Editing a minibinder against a methyltransferase-related protein

The target was a methylated-DNA-protein-cysteine methyltransferase related protein from Bacteroidota: MDEIFKKQVWEITKLVPKGKVTSYGAIAKAVGYPNHSRHVGKAMGGCPKDVPAHRVISSSGILSVPEFQKKLEAEGIVVENFRIKDFKKLFWDPMKEL

The starting design was a helical minibinder of 80 residues: SKEAESKKQSGLAAAEALSDAGQDYPDSLIKKYMKAGNLSADEFLAILKEDLANVKRENPDNKPLIEDRKHIIRAVRKLQ

Predicted complex (target, then binder):
Amino acid sequence: MDEIFKKQVWEITKLVPKGKVTSYGAIAKAVGYPNHSRHVGKAMGGCPKDVPAHRVISSSGILSVPEFQKKLEAEGIVVENFRIKDFKKLFWDPMKEL
Amino acid sequence: SKEAESKKQSGLAAAEALSDAGQDYPDSLIKKYMKAGNLSADEFLAILKEDLANVKRENPDNKPLIEDRKHIIRAVRKLQ
């Protein structure tokens, strides 16, 4: 069960396009567990390197860790003071997009 | 100054990020935000204390939010 949840979280995260971001809560809804935002965050902490963890951020548009700034900037995303500029425009909701 | 305002915005964003992480974040996460925001502990505490005052004024009945901000302040003090 726990392993299936993690793999579902990782597979949806891989679908987030380059230059877009999503939230822990949006992923949780997409995998069918809308109250499990924290479990999504925990699953991201141990994710494989091919999972774009840097594209998963808080619902308020703040980086999950400050080290992801360079990866986001490499994708054309502007980050100021740990906040993603134009967050609403760059937001990718797997429930709407899939 | 622009630098002081940038530090203030970084400190406020760091507080929101720590709040989103829950209360079980490691000291290393706090230190990462302080380093990336060019914040000393004294600078971060000043920002957090002002933020707490604003939170109390704007949200006087939201005890979980007020306690969350107090918890962050205590966590930063422990680093000194």

The site consisted mostly of target loops, running from S58 to V65 and from N81 to R83, with helices alongside. On the binder's first helix, S6 and S10 hydrogen-bonded to target N81, A13 lay against target F82 and R83, and E16 formed a salt bridge with that arginine. On its second helix, Y33 and A36 covered target P66 and F82.

All structures and outcomes here were computed, and none was measured in an experiment. Each variant was made from the best design so far, the incumbent, and compared with it. Edits always refer to binder residues.

Relative to the starting design, S6R+A14E was predicted to bind worse. In the first helix, binder S6 had made two hydrogen bonds to target N81, while binder A14 only grazed target F82. The variant could not be placed reliably on the target, so its contacts were unknown. Long, charged side chains may have crowded this face, but neither edit could be blamed alone.

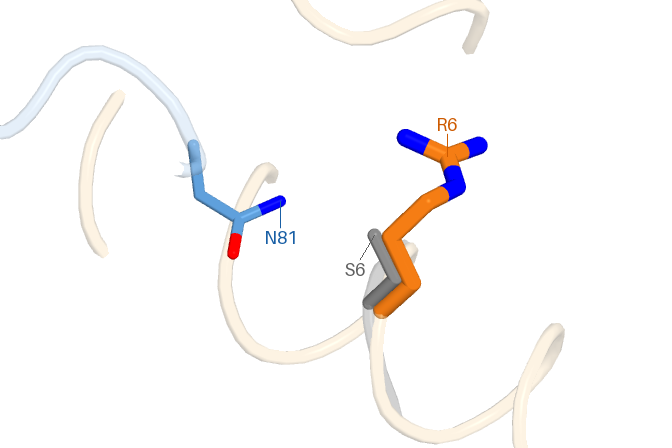
S6R laid onto the earlier design's pose near target N81, with the old side chain gray, the new one orange and the target blue. Here and below, any dashes link polar atoms that lie close in one sampled model; the text counts only contacts that most of the models share.

The modelled interface of E16D+Y33T was poorer than the incumbent's. Binder E16 had touched target I62 as well as R83, and binder Y33 had added a hydrogen bond to the backbone of target L63 to its packing. No dependable pose emerged. Both replacements were shorter, so either may have fallen short of its partners.

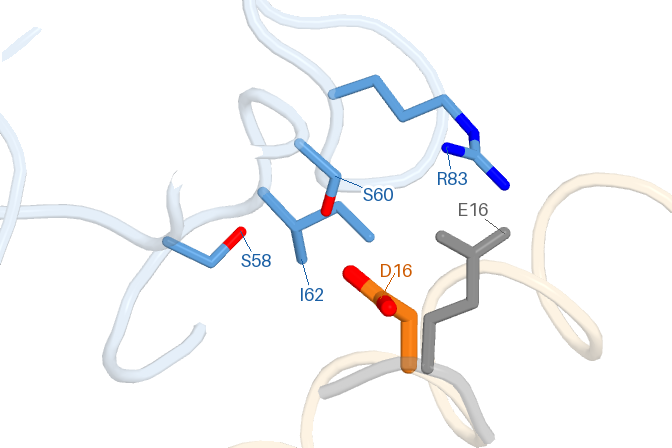
E16D laid onto the earlier design's pose, with target S58, S60, I62 and R83.

With K32S in place, predicted binding rose sharply. The lysine, in the binder's second helix, had simply rested against target E67, whereas serine hydrogen-bonded to it and packed against target P66. On the first helix, binder A13 gained contact with target I62, and binder E16 a hydrogen bond to target S60, suggesting that the whole binder sat more snugly. This variant became the incumbent.

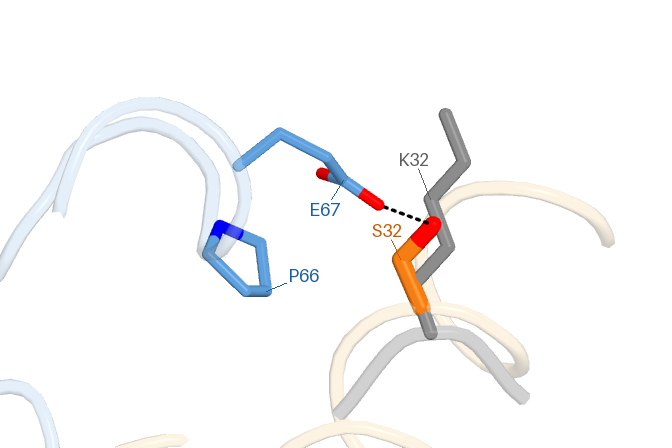
K32S beside target P66 and E67.

Computed binding by the S10A variant trailed that of the incumbent by a wide margin. Binder S10 had hydrogen-bonded to target N81 while leaning on F82, and with alanine there the binder's placement became uncertain. The edit removed only a hydroxyl group, so that hydrogen bond was probably an important anchor.

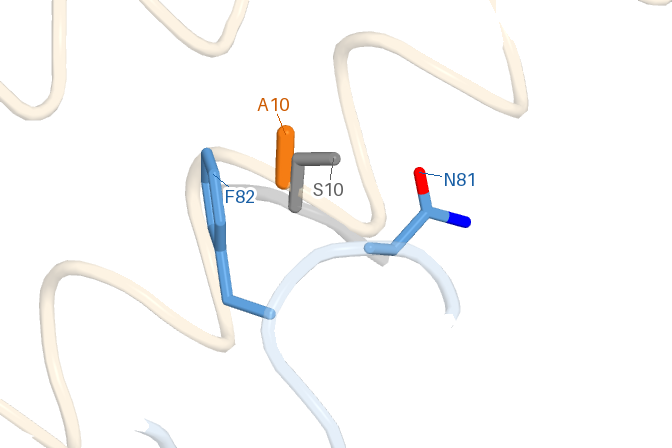
S10A with target N81 and F82.

With S10V+A17W, the design ranked far below the incumbent in predicted binding. Valine removed the same hydroxyl, and tryptophan put a large ring farther along the first helix, where alanine had just brushed target I62 and L63. There was no trustworthy pose to inspect. Losing the serine could have been enough, which left the tryptophan's effect unresolved.

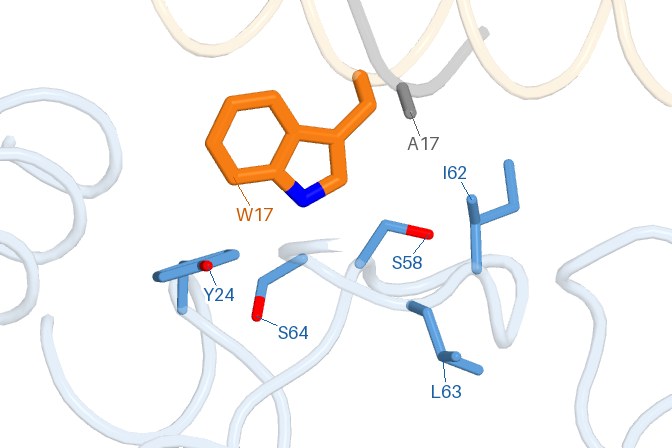
A17W among target Y24, S58, I62, L63 and S64.

Relative to the incumbent, L12E was expected to bind about the same. This first-helix leucine had made only glancing contact with target R83, and the glutamate found no lasting partner. An opposite charge nearby did not guarantee a salt bridge, and the edit was not kept.

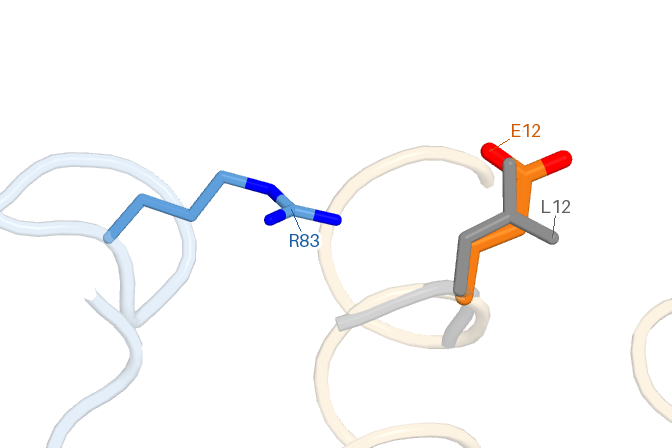
L12E near target R83.

The predicted interface for G22D was far worse than the incumbent's. The glycine, in a binder loop, had scarcely reached target R38, while aspartate packed against it and formed a salt bridge. However, binder A13 lost target I62, and binder E16 lost its hydrogen bond to target S60. Glycine allows backbone shapes that other residues resist, so replacing it may have shifted the first helix at a cost the new bridge could not repay.

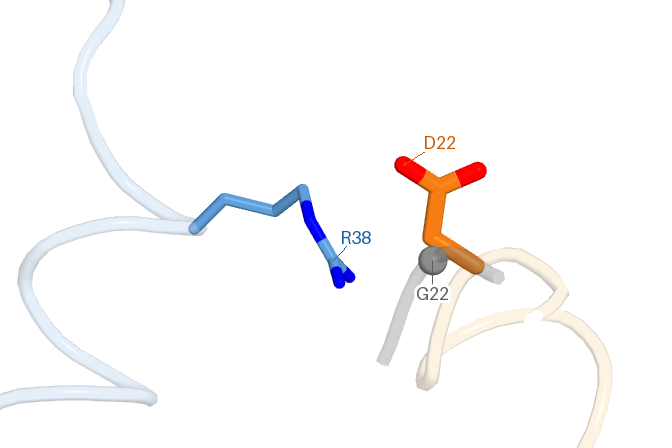
G22D with target R38.

With D24F in place, modelled binding stayed roughly level. The aspartate in this binder loop had formed a salt bridge with target K42, and phenylalanine made no consistent contact with the target. The bridge apparently contributed little, as is common for charge pairs exposed to water. The incumbent kept its aspartate.

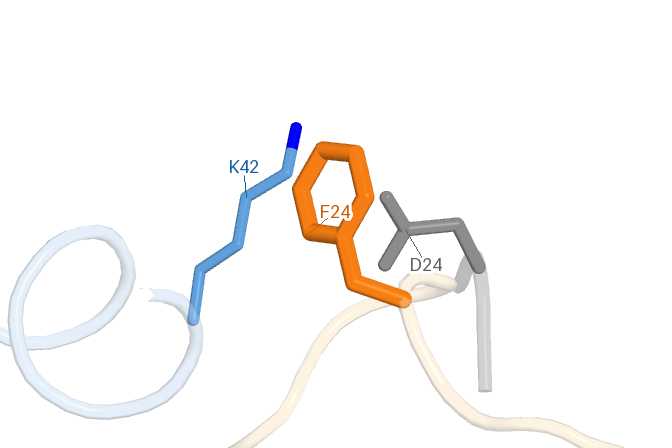
D24F with target K42.

Predicted binding by the D20E+P64E variant surpassed that of the incumbent. Binder D20, in the first helix, had only skimmed target R38 and S58. One carbon longer, E20 packed against target S58 and hydrogen-bonded to the backbone of S59, and it also made a backbone hydrogen bond with target R38. In the fourth helix, binder P64 had lacked a stable partner, whereas E64 formed a salt bridge with that same arginine. Extra reach and complementary charge were both plausible contributors, though their shares could not be separated. Both edits were carried forward.

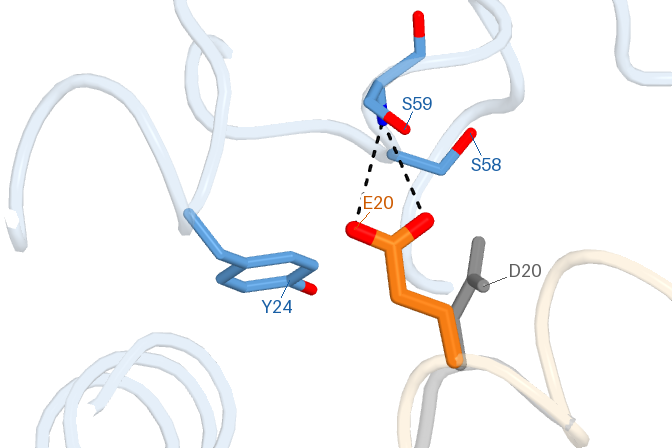
D20E with target Y24, S58 and S59.

Relative to this new incumbent, S32R was predicted to bind about equally well. Arginine exchanged the serine's packing on target P66 and hydrogen bond to E67 for a salt bridge with E67, while binder E20 lost its bond to the backbone of target S59. Since arginine is long and positive like the original lysine, small size alone could not explain serine's earlier advantage. A direct polar bond to target E67 may have been what counted. Serine stayed.

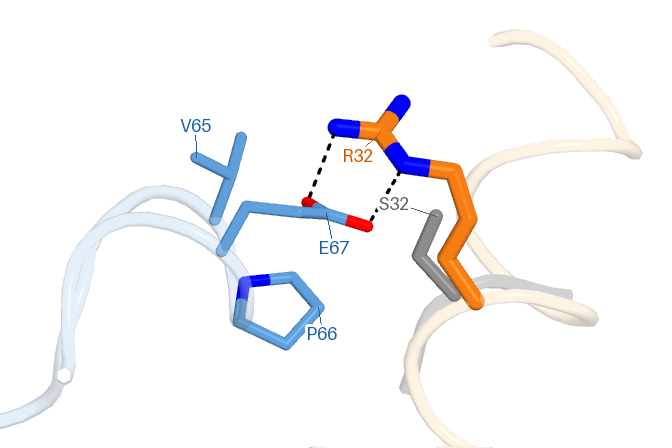
S32R beside target V65, P66 and E67.

For S6T+S10T, the computed interface was much poorer than the incumbent's. Binder T6 hardly met target N81, and binder T10 still rested on target F82 but made no hydrogen bond to N81. Threonine retains a hydroxyl, yet the bonds disappeared at both positions, perhaps because its extra methyl group prevented the close approach that serine allowed.

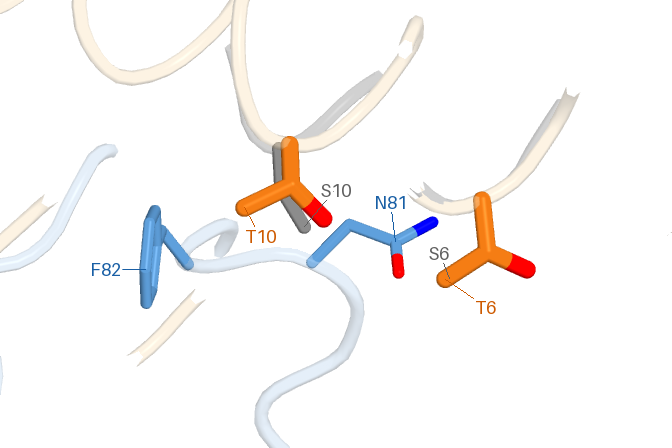
S6T+S10T with target N81 and F82.

With E16D+A36G in place, predicted binding fell steeply. Binder D16 still touched target I62 but lost the hydrogen bond to S60 and the salt bridge with R83. In the second helix, glycine gave up the alanine's packing on target P66 and kept only faint contact with F82. Binder E20 also lost its bond to the backbone of target S59. Either shortening, or glycine's tendency to loosen helices, could have been responsible.

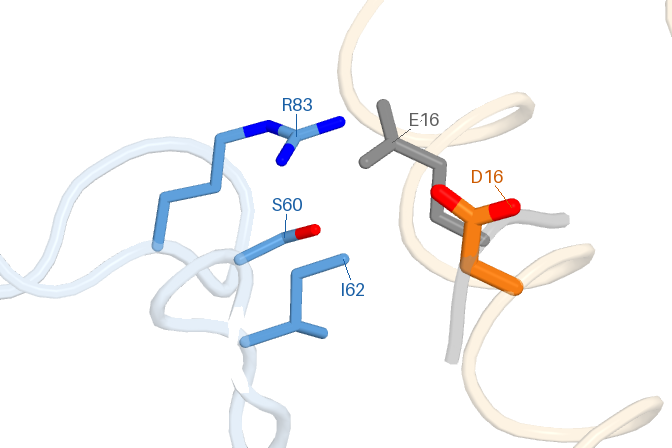
E16D with target S60, I62 and R83.

Expected binding by the E16L variant resembled that of the incumbent. Leucine also dropped the polar bonds to target S60 and R83 while staying against I62. This time, binder Q9 gained a backbone hydrogen bond with target R83, and binder E20 picked up target S60. Those bonds and leucine's nonpolar surface may have offset the losses. The salt bridge thus looked replaceable, although the incumbent retained E16.

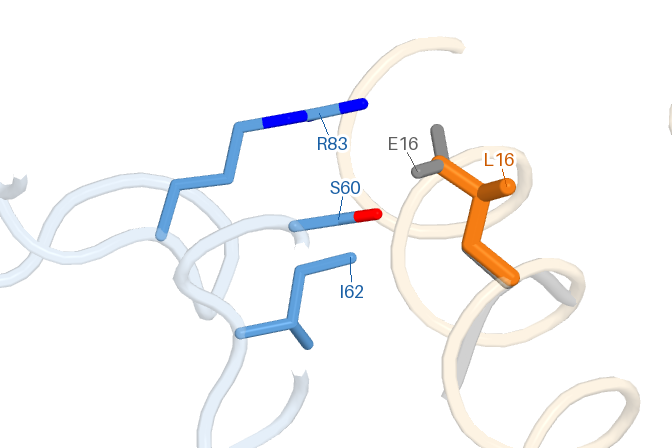
E16L with target S60, I62 and R83.

With S6A, the design ranked below the incumbent in predicted binding. Both hydrogen bonds from binder S6 to target N81 vanished, leaving alanine in marginal contact. This edit isolated position 6 and suggested that its hydroxyl mattered in its own right.

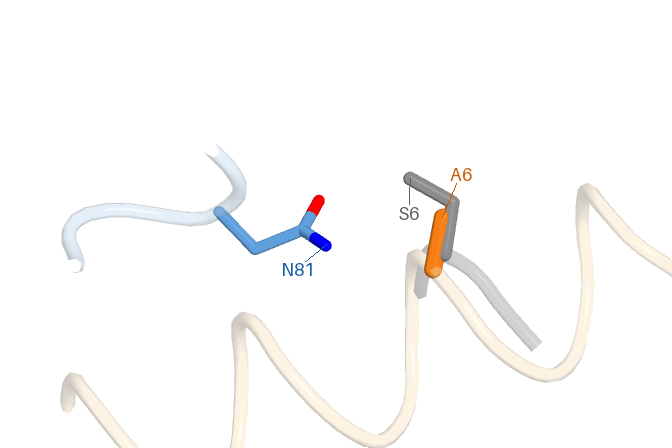
S6A beside target N81.

Relative to the incumbent, S6V was predicted to bind far worse. Valine likewise made no hydrogen bonds and only grazed target N81. The contacts did not explain why it fared worse than alanine, though a branched side chain, which threonine also has, may have fitted poorly at this point in the helix.

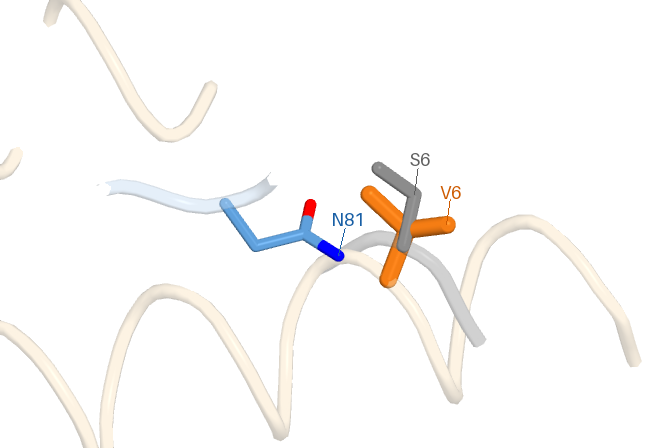
S6V beside target N81.

The modelled interface of A21L+A36S was far better than the incumbent's. In the first helix, binder A21 had been barely within reach of target R38, whereas leucine packed against target Y24, and binder E20 gained contact with that tyrosine too. In the second helix, binder S36 kept the alanine's contact with target F82 but not with P66. Leucine against an aromatic ring offered a plausible explanation, but neither edit was tried alone. Both were kept.

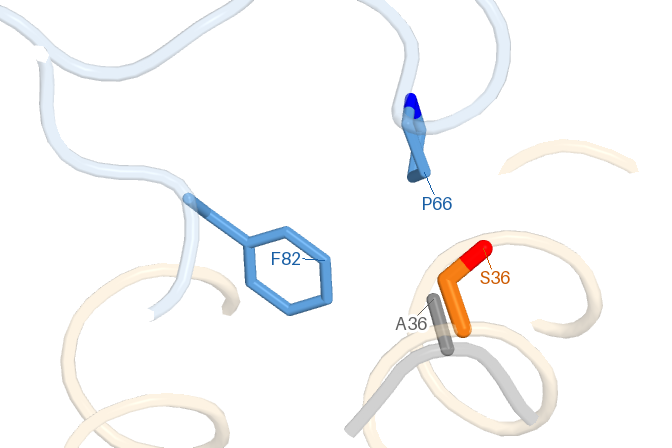
A36S with target P66 and F82.

The best design overall carried D20E+A21L+K32S+A36S+P64E, had a confidently predicted interface and ranked far above the start: SKEAESKKQSGLAAAEALSELGQDYPDSLIKSYMKSGNLSADEFLAILKEDLANVKRENPDNKELIEDRKHIIRAVRKLQ

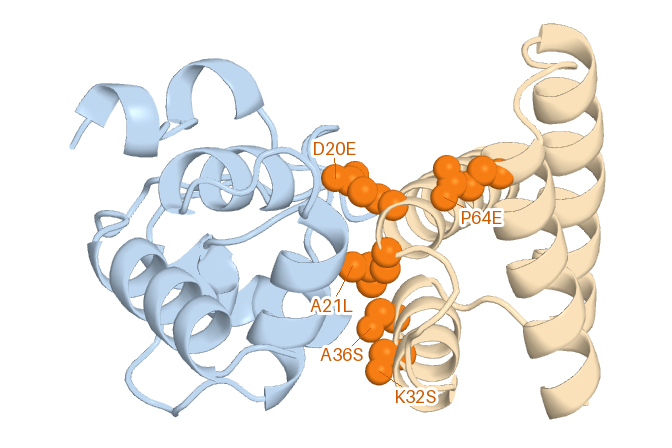
The whole final complex, with the target pale blue, the binder pale orange and the side chains that differ from the start as orange spheres.

Against this target, the predictions most clearly favored serines at binder positions 6 and 10, hydrogen-bonded to target N81. At binder position 32 they favored a polar bond to target E67, from serine or arginine. Binder A13 and Y33 packed around target F82, with the tyrosine also bonding to the backbone of target L63 and S64, though neither was varied alone. Binder position 16 accepted glutamate or leucine against target I62.

Other preferences came in pairs. Glutamates at binder positions 20 and 64 engaged target R38, with the former also reaching S58 and S59. Leucine at binder position 21 met target Y24, and was favored together with serine at 36 against target F82.

The predictions argued against replacing either serine that faced target N81, against lysine at binder position 32, and against shortening binder positions 16 and 33, or 16 and 36, together. They also disfavored trading the binder's loop glycine at 22 for aspartate. Salt bridges alone were a poor guide, and the favored designs combined well-placed hydrogen bonds with close packing.